# A nanobody against a bacterial CRM domain-containing protein

Target, a bacterial CRM domain-containing protein: MSTVLKGYQRDYLTRNAHQLQPIVMVGRNGLSPEVIKAVDDALEQHELIKVKFQDFKDEKKDLAFQITQKIEATLVRIIGNIAIFYRYQPDPKERVLHLPK

Starting nanobody (VHH): QVQLQESGGGLVQPGGSLRLSCAASGFTPSIPYLSWVRQAPGEGREWVSSIRVANSRTYYADSVKGRFTIARDNVKNTLYLLMDSLKSDDTAVYYCARGPAPRDEVESWGQGTQVTVSS

In the starting model, binder Tyr33, Trp47 and Ser50 gather around the target loop running from Tyr88 to Pro92. Binder Arg52 and Arg57 reach an acidic helix bearing target Asp40 and Glu44, while binder Ala54 rests on target Glu72.

All structures and effects on binding described here are computed, not measured in a laboratory. Residues are numbered sequentially along each chain, without an antibody numbering scheme. Each design is compared with the parent sequence, meaning the best one so far.

## CDR2, CDR3 and the target's loops

Would you expect Pro100Glu, in CDR3, to destabilise the complex?

Prediction: No, stability likely stays about the same, and the parent sequence stands. Proline lies against target Thr3, whereas glutamate leans on target Tyr88. Binder Arg52 also gains a salt bridge to target Glu72, with no clear net benefit.

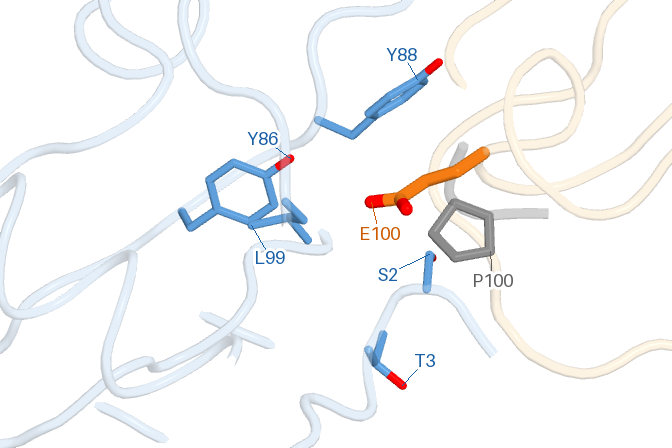
Pro100Glu, with the old side chain in gray, the new one in orange, and target residues including Thr3 and Tyr88 in blue. The close-ups each come from a single predicted structure, whose polar contacts are dashed; a bond that most other predictions lack is treated as absent in the text.

Is the CDR2 variant Ala54Tyr predicted to improve on the parent sequence?

Prediction: No, it is roughly equal, so alanine stays. Tyrosine extends the contact from target Glu72 to Lys70 and Ile71, and its backbone hydrogen-bonds to Glu72. Binder Arg52 loses its bond to the backbone of target Ile71, perhaps offsetting the gain.

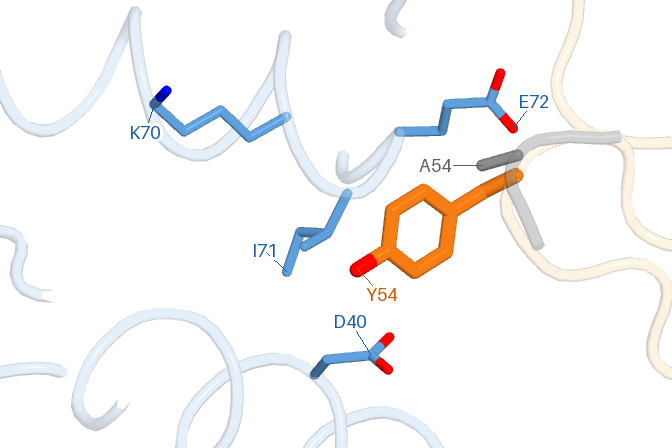
Ala54Tyr beside target Lys70, Ile71 and Glu72.

Which direction does affinity move with Pro102Met, in CDR3?

Prediction: Downward. Proline only grazes target Tyr88, yet with methionine the binder cannot be placed reliably. The rigid proline ring may help shape the loop.

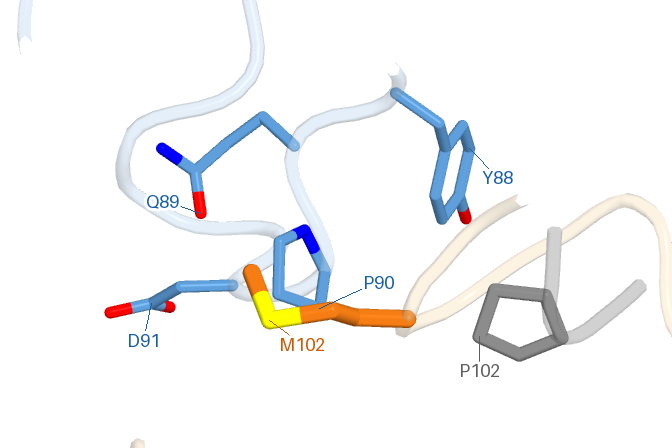
Pro102Met overlaid on the parent's pose, near target Tyr88 to Asp91.

How would you characterise the binding outcome of Ala54Asn?

Prediction: Impaired binding. Alanine rests on target Glu72, but the asparagine design has no dependable binding geometry, so contacts cannot explain the result. Size alone is an unlikely cause, since the larger tyrosine is tolerated.

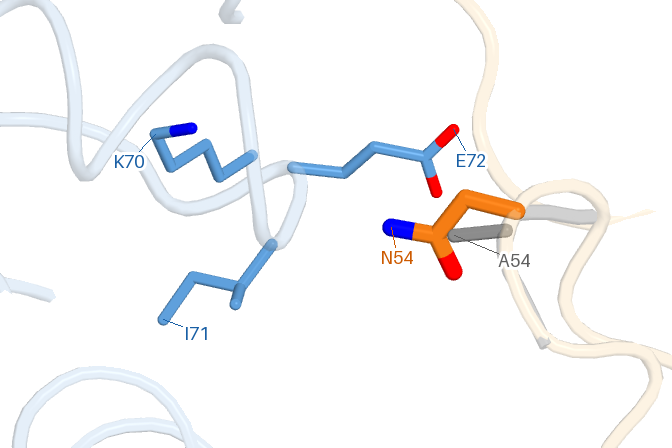
Ala54Asn overlaid on the parent's pose, near target Lys70, Ile71 and Glu72.

Does Pro100Trp hurt or help binding?

Prediction: It hurts. Proline touches target Thr3, while tryptophan leaves the binder's placement uncertain. Because glutamate is accepted here, the bulky indole is a likelier problem than the loss of proline.

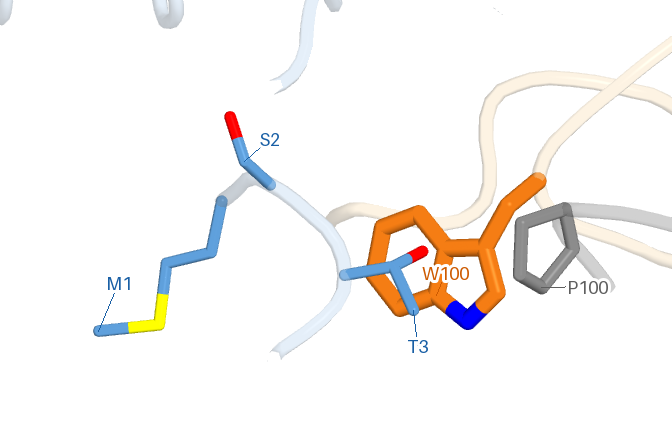
Pro100Trp overlaid on the parent's pose, near target Met1, Ser2 and Thr3.

How does Ala54Ser look for binding?

Prediction: Promising; binding improves, and Ser54 enters the parent sequence. Serine keeps alanine's contact with target Glu72 and adds hydrogen bonds to it from both backbone and hydroxyl, although binder Arg52 loses its bond to target Ile71. The tyrosine design shares that backbone bond and that loss, which points to serine's well-placed hydroxyl as the advantage.

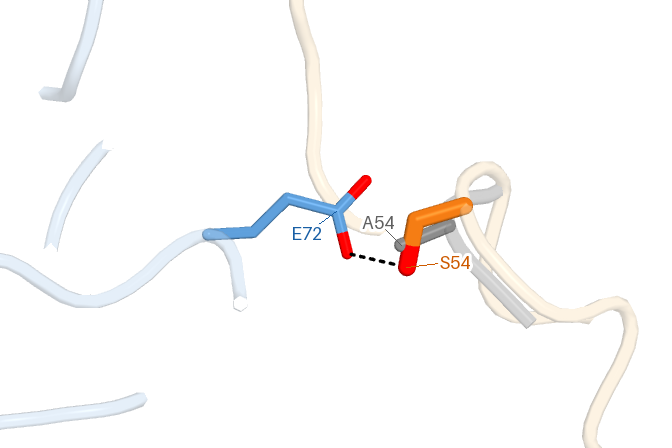
Ala54Ser beside target Glu72.

Would you expect Ala101Arg, in CDR3, to destabilise the complex?

Prediction: Yes, the complex is likely destabilised. Alanine scarcely reaches target Tyr88, whereas arginine lies against it and target Leu99. The backbone of binder Pro102 gains a bond to Tyr88, but binder Pro100 loses contact with that ring, and binder Asp62 nears the similarly charged target Asp91. These costs may outweigh the added packing.

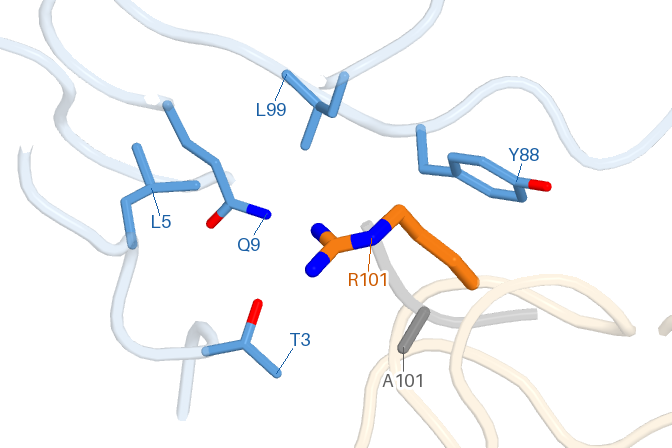
Ala101Arg with target residues including Tyr88 and Leu99.

## CDR1 and CDR2 around target Glu72

Is the CDR1 variant Pro32Gly predicted to improve on the parent sequence?

Prediction: Yes, a large improvement, and Gly32 is carried forward. Proline merely brushes target Glu72 and has no backbone NH to donate. Glycine has one, and its backbone hydrogen-bonds to Glu72, plausibly driving the gain. Nearby, binder Ile31 picks up target Met1 and Ile71 and binder Arg52 settles against Glu72, while binder Tyr33 and Ser54 give up some packing.

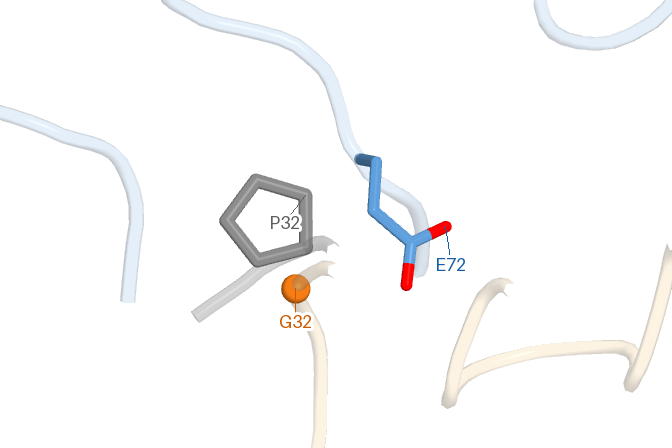
Pro32Gly beside target Glu72.

Which direction does affinity move with Val53Gly, in CDR2?

Prediction: Sharply downward. Valine bonds to target Glu72 through its backbone, and the glycine design yields no trustworthy arrangement of the complex. Glycine could in principle make the same bond, so valine's branched side chain may be holding the loop in shape.

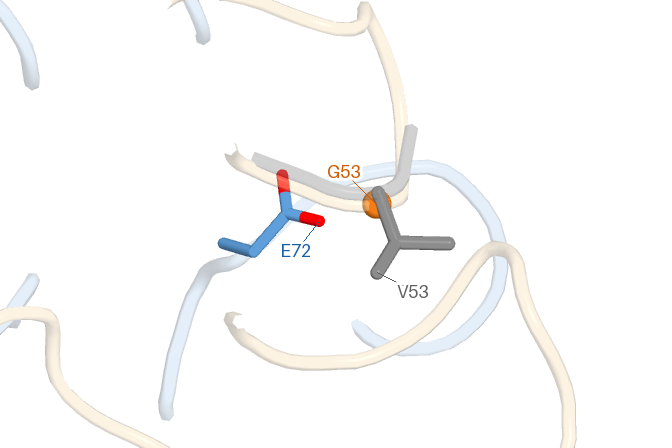
Val53Gly overlaid on the parent's pose, near target Glu72.

## CDR3 and CDR1 across the site

How would you characterise the binding outcome of Pro102Ile?

Prediction: Severely impaired binding. Proline sits against target Tyr88; isoleucine instead meets target Pro90 and Asp91, bonding backbone to backbone with Pro90. The binder shifts, and although its Arg57 gains salt bridges, its Tyr33 loses the bond to target Tyr88 and its Ile31 leaves target Met1 and Ile71. As with methionine, this suggests that proline sets the loop's shape.

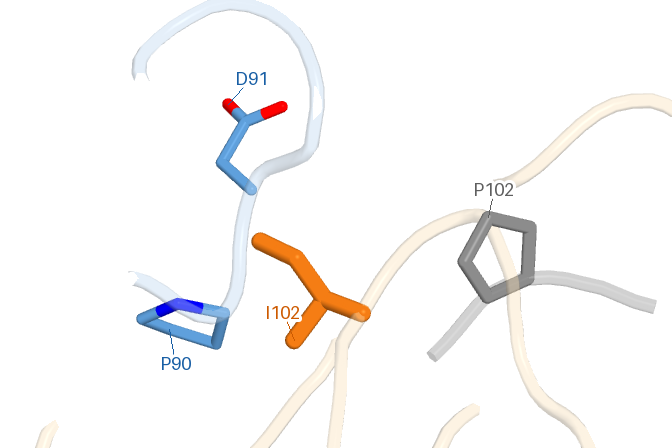
Pro102Ile near target Pro90 and Asp91, with the parent overlaid on the new pose.

Does Ile31Phe, in CDR1, hurt or help binding?

Prediction: It hurts badly. Isoleucine nestles among target Met1, Gln69, Ile71 and Glu72, of which phenylalanine keeps only Ile71 and Glu72. The binder moves, and its Val53 and Ser54 lose their backbone bonds to Glu72. The rigid ring probably fits this space poorly.

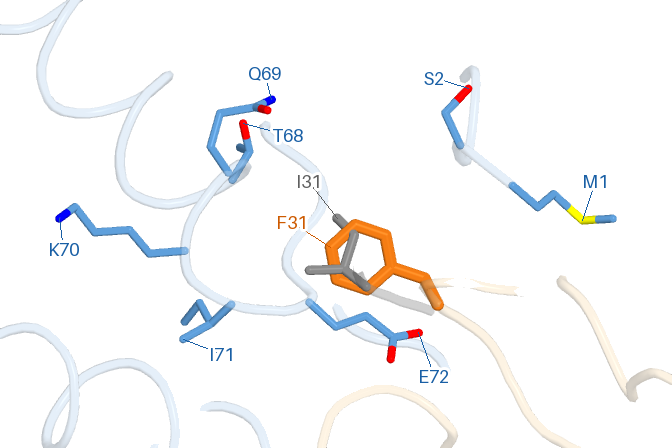
Ile31Phe with target Met1, Ser2 and Thr68 to Glu72.

How does Ile31Leu look for binding?

Prediction: Unremarkable, with binding about unchanged, so isoleucine stays. Leucine, similar in size and equally nonpolar, touches the same target residues. Binder Val53 loses its bond to target Glu72 and CDR3 sheds some packing, at little apparent cost.

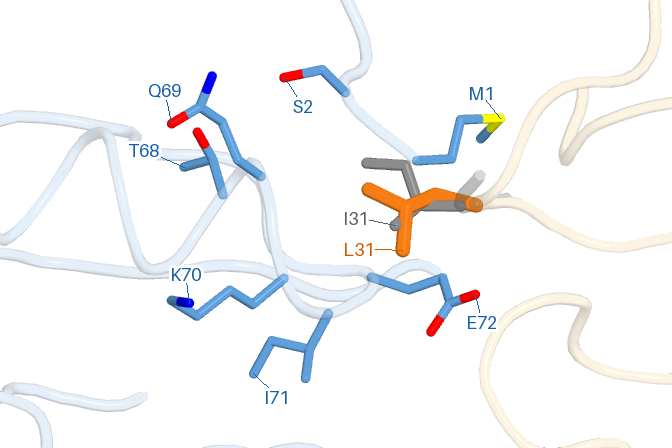
Ile31Leu with target residues including Met1, Gln69, Ile71 and Glu72.

Would you expect Ile31Met to destabilise the complex?

Prediction: No, stability likely stays about the same, and the parent sequence is kept. Methionine holds on to target Ile71 and Glu72 and trades Met1 and Gln69 for Lys70. The position seems to accept a range of nonaromatic hydrophobic side chains.

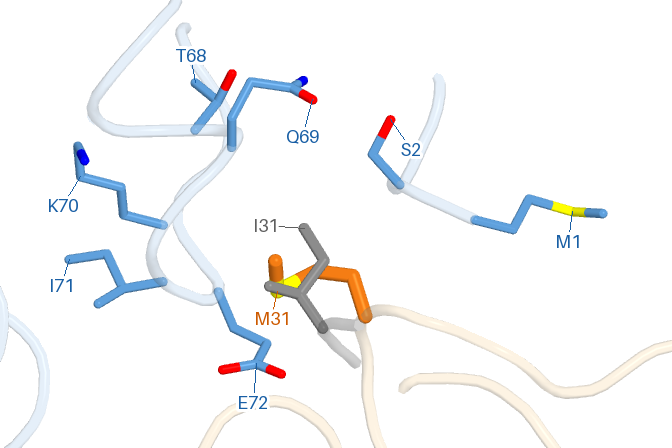
Ile31Met with target residues including Lys70, Ile71 and Glu72.

## Around target Tyr88 and Pro90

Is the framework variant Ser50Phe predicted to improve on the parent sequence?

Prediction: No, a long step backward. Both side chains touch target Pro90, but with phenylalanine, binder Tyr33 and Trp47 lose that proline, and Tyr33 also loses its bond to target Tyr88. The ring appears to crowd out its neighbours, and new contacts between binder Pro100 and the target's N-terminus do not compensate.

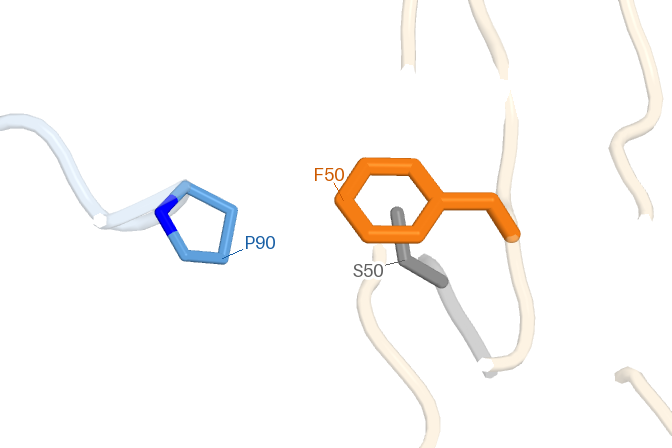
Ser50Phe beside target Pro90.

Which direction does affinity move with Arg103Gly, in CDR3?

Prediction: Upward, and Gly103 joins the parent sequence. Arginine has no consistent partner, and glycine only skims target Gln9, Leu99 and Lys101. Binder Pro102 moves from target Tyr88 to Leu5, binder Asp104 settles against Tyr88, and binder Pro100 leaves target Thr3. Glycine may let the loop reseat, and removing a positive charge near target Lys101 may also help.

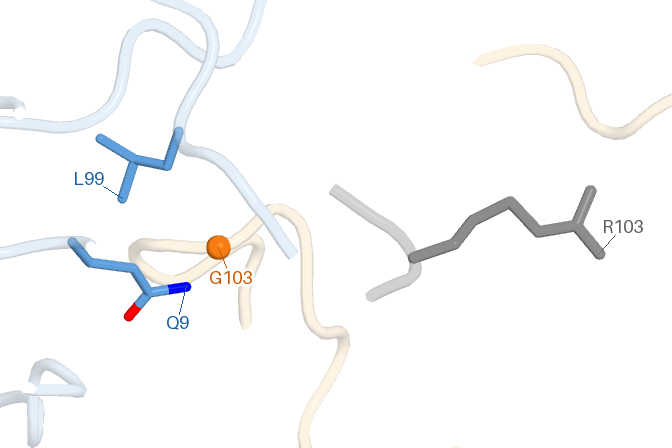
Arg103Gly near target Gln9 and Leu99, with the earlier binder overlaid on the new pose.

How would you characterise the binding outcome of Gly103Phe?

Prediction: Impaired binding. Phenylalanine exchanges glycine's light contacts for a glancing one with target Tyr88. Binder Tyr33 loses its hold on target Tyr88 and Pro90, and binder Pro100 also leaves Tyr88, though binder Asn55 gains a bond to target Asp40. Together with arginine, this suggests that bulk is unhelpful here.

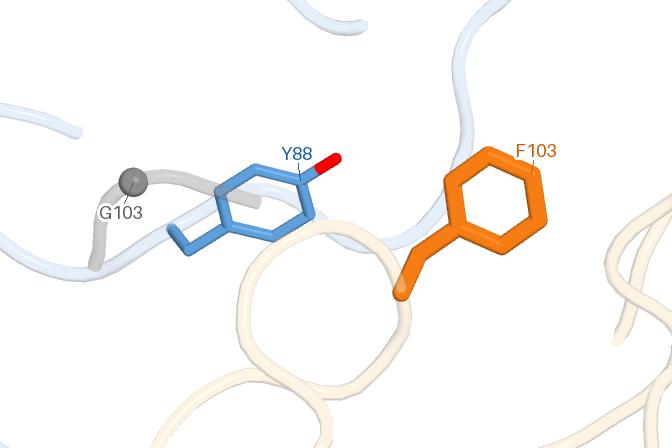
Gly103Phe near target Tyr88, with the parent overlaid on the new pose.

Does Asp104Asn, in CDR3, hurt or help binding?

Prediction: It hurts greatly. Aspartate both touches and hydrogen-bonds to target Tyr88, while asparagine keeps only the touch. Binder Tyr33 and Trp47 also lose contacts along that target loop. Since the mutation hardly alters size, the charged carboxylate, a stronger hydrogen-bond acceptor, is probably what matters.

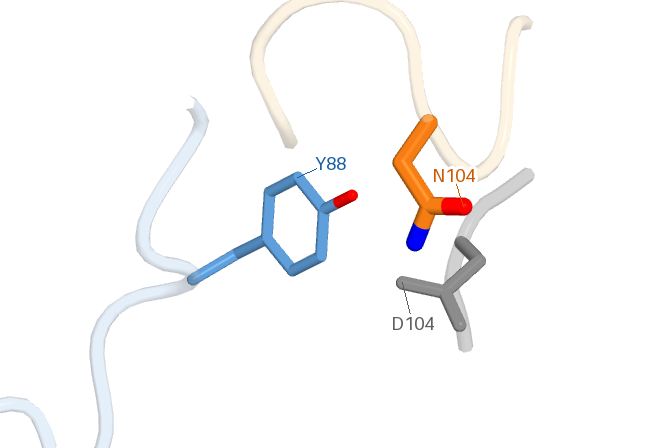
Asp104Asn near target Tyr88, with the parent overlaid on the new pose.

How does Tyr33Met, in CDR1, look for binding?

Prediction: Poor; binding deteriorates steeply. Methionine still lies against target Pro90 but has no hydroxyl to bond with the backbone of target Tyr88. Binder Arg52 also loses its salt bridges to target Asp40 and Glu44, suggesting that tyrosine helps align the wider interface.

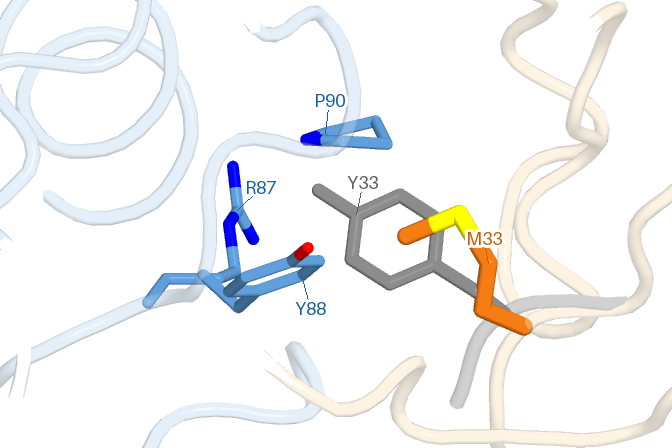
Tyr33Met beside target Arg87, Tyr88 and Pro90.

## The interface as a whole

The best design of the series carries Pro32Gly/Ala54Ser/Arg103Gly. It is predicted to bind far better than the starting nanobody, and its interface is modelled with confidence.

Its sequence: QVQLQESGGGLVQPGGSLRLSCAASGFTPSIGYLSWVRQAPGEGREWVSSIRVSNSRTYYADSVKGRFTIARDNVKNTLYLLMDSLKSDDTAVYYCARGPAPGDEVESWGQGTQVTVSS

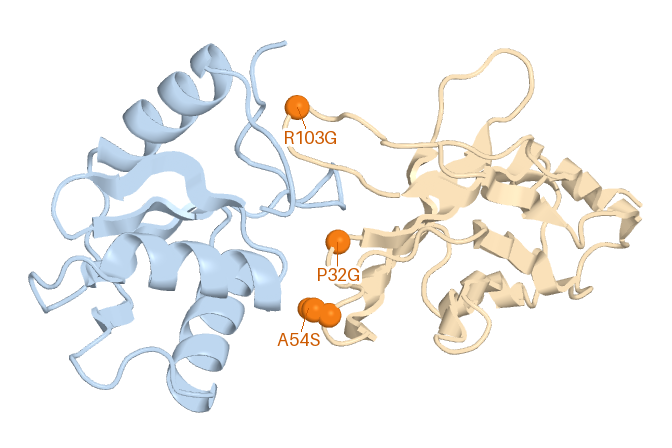
The whole final complex, with the target in pale blue, the binder in pale orange, and the side chains that differ from the start as orange spheres.

The predictions favor a binder that surrounds target Glu72 with hydrogen bonds, here from the backbones of binder Gly32, Val53 and Ser54 and from the serine hydroxyl. Next to these, binder position 31 suits isoleucine, leucine or methionine.

At target Tyr88 and Pro90, they favor binder Tyr33 and Asp104 as hydrogen-bond partners, a small residue at position 50 beside Trp47, and a CDR3 with proline at 102 and glycine at 103. Salt bridges from binder Arg52 and Arg57 to the acidic helix, and from binder Asp62 to target Lys93, complete the modelled interface, though no mutation tests them directly.

The predictions disfavor large aromatic rings at binder positions 31, 50, 100 and 103, arginine at 101, asparagine at 54 or 104, and glycine at 53. Above all, they favor preserving the bond from binder Tyr33 to the backbone of target Tyr88: every design that loses it is predicted to bind less well, whatever it gains elsewhere.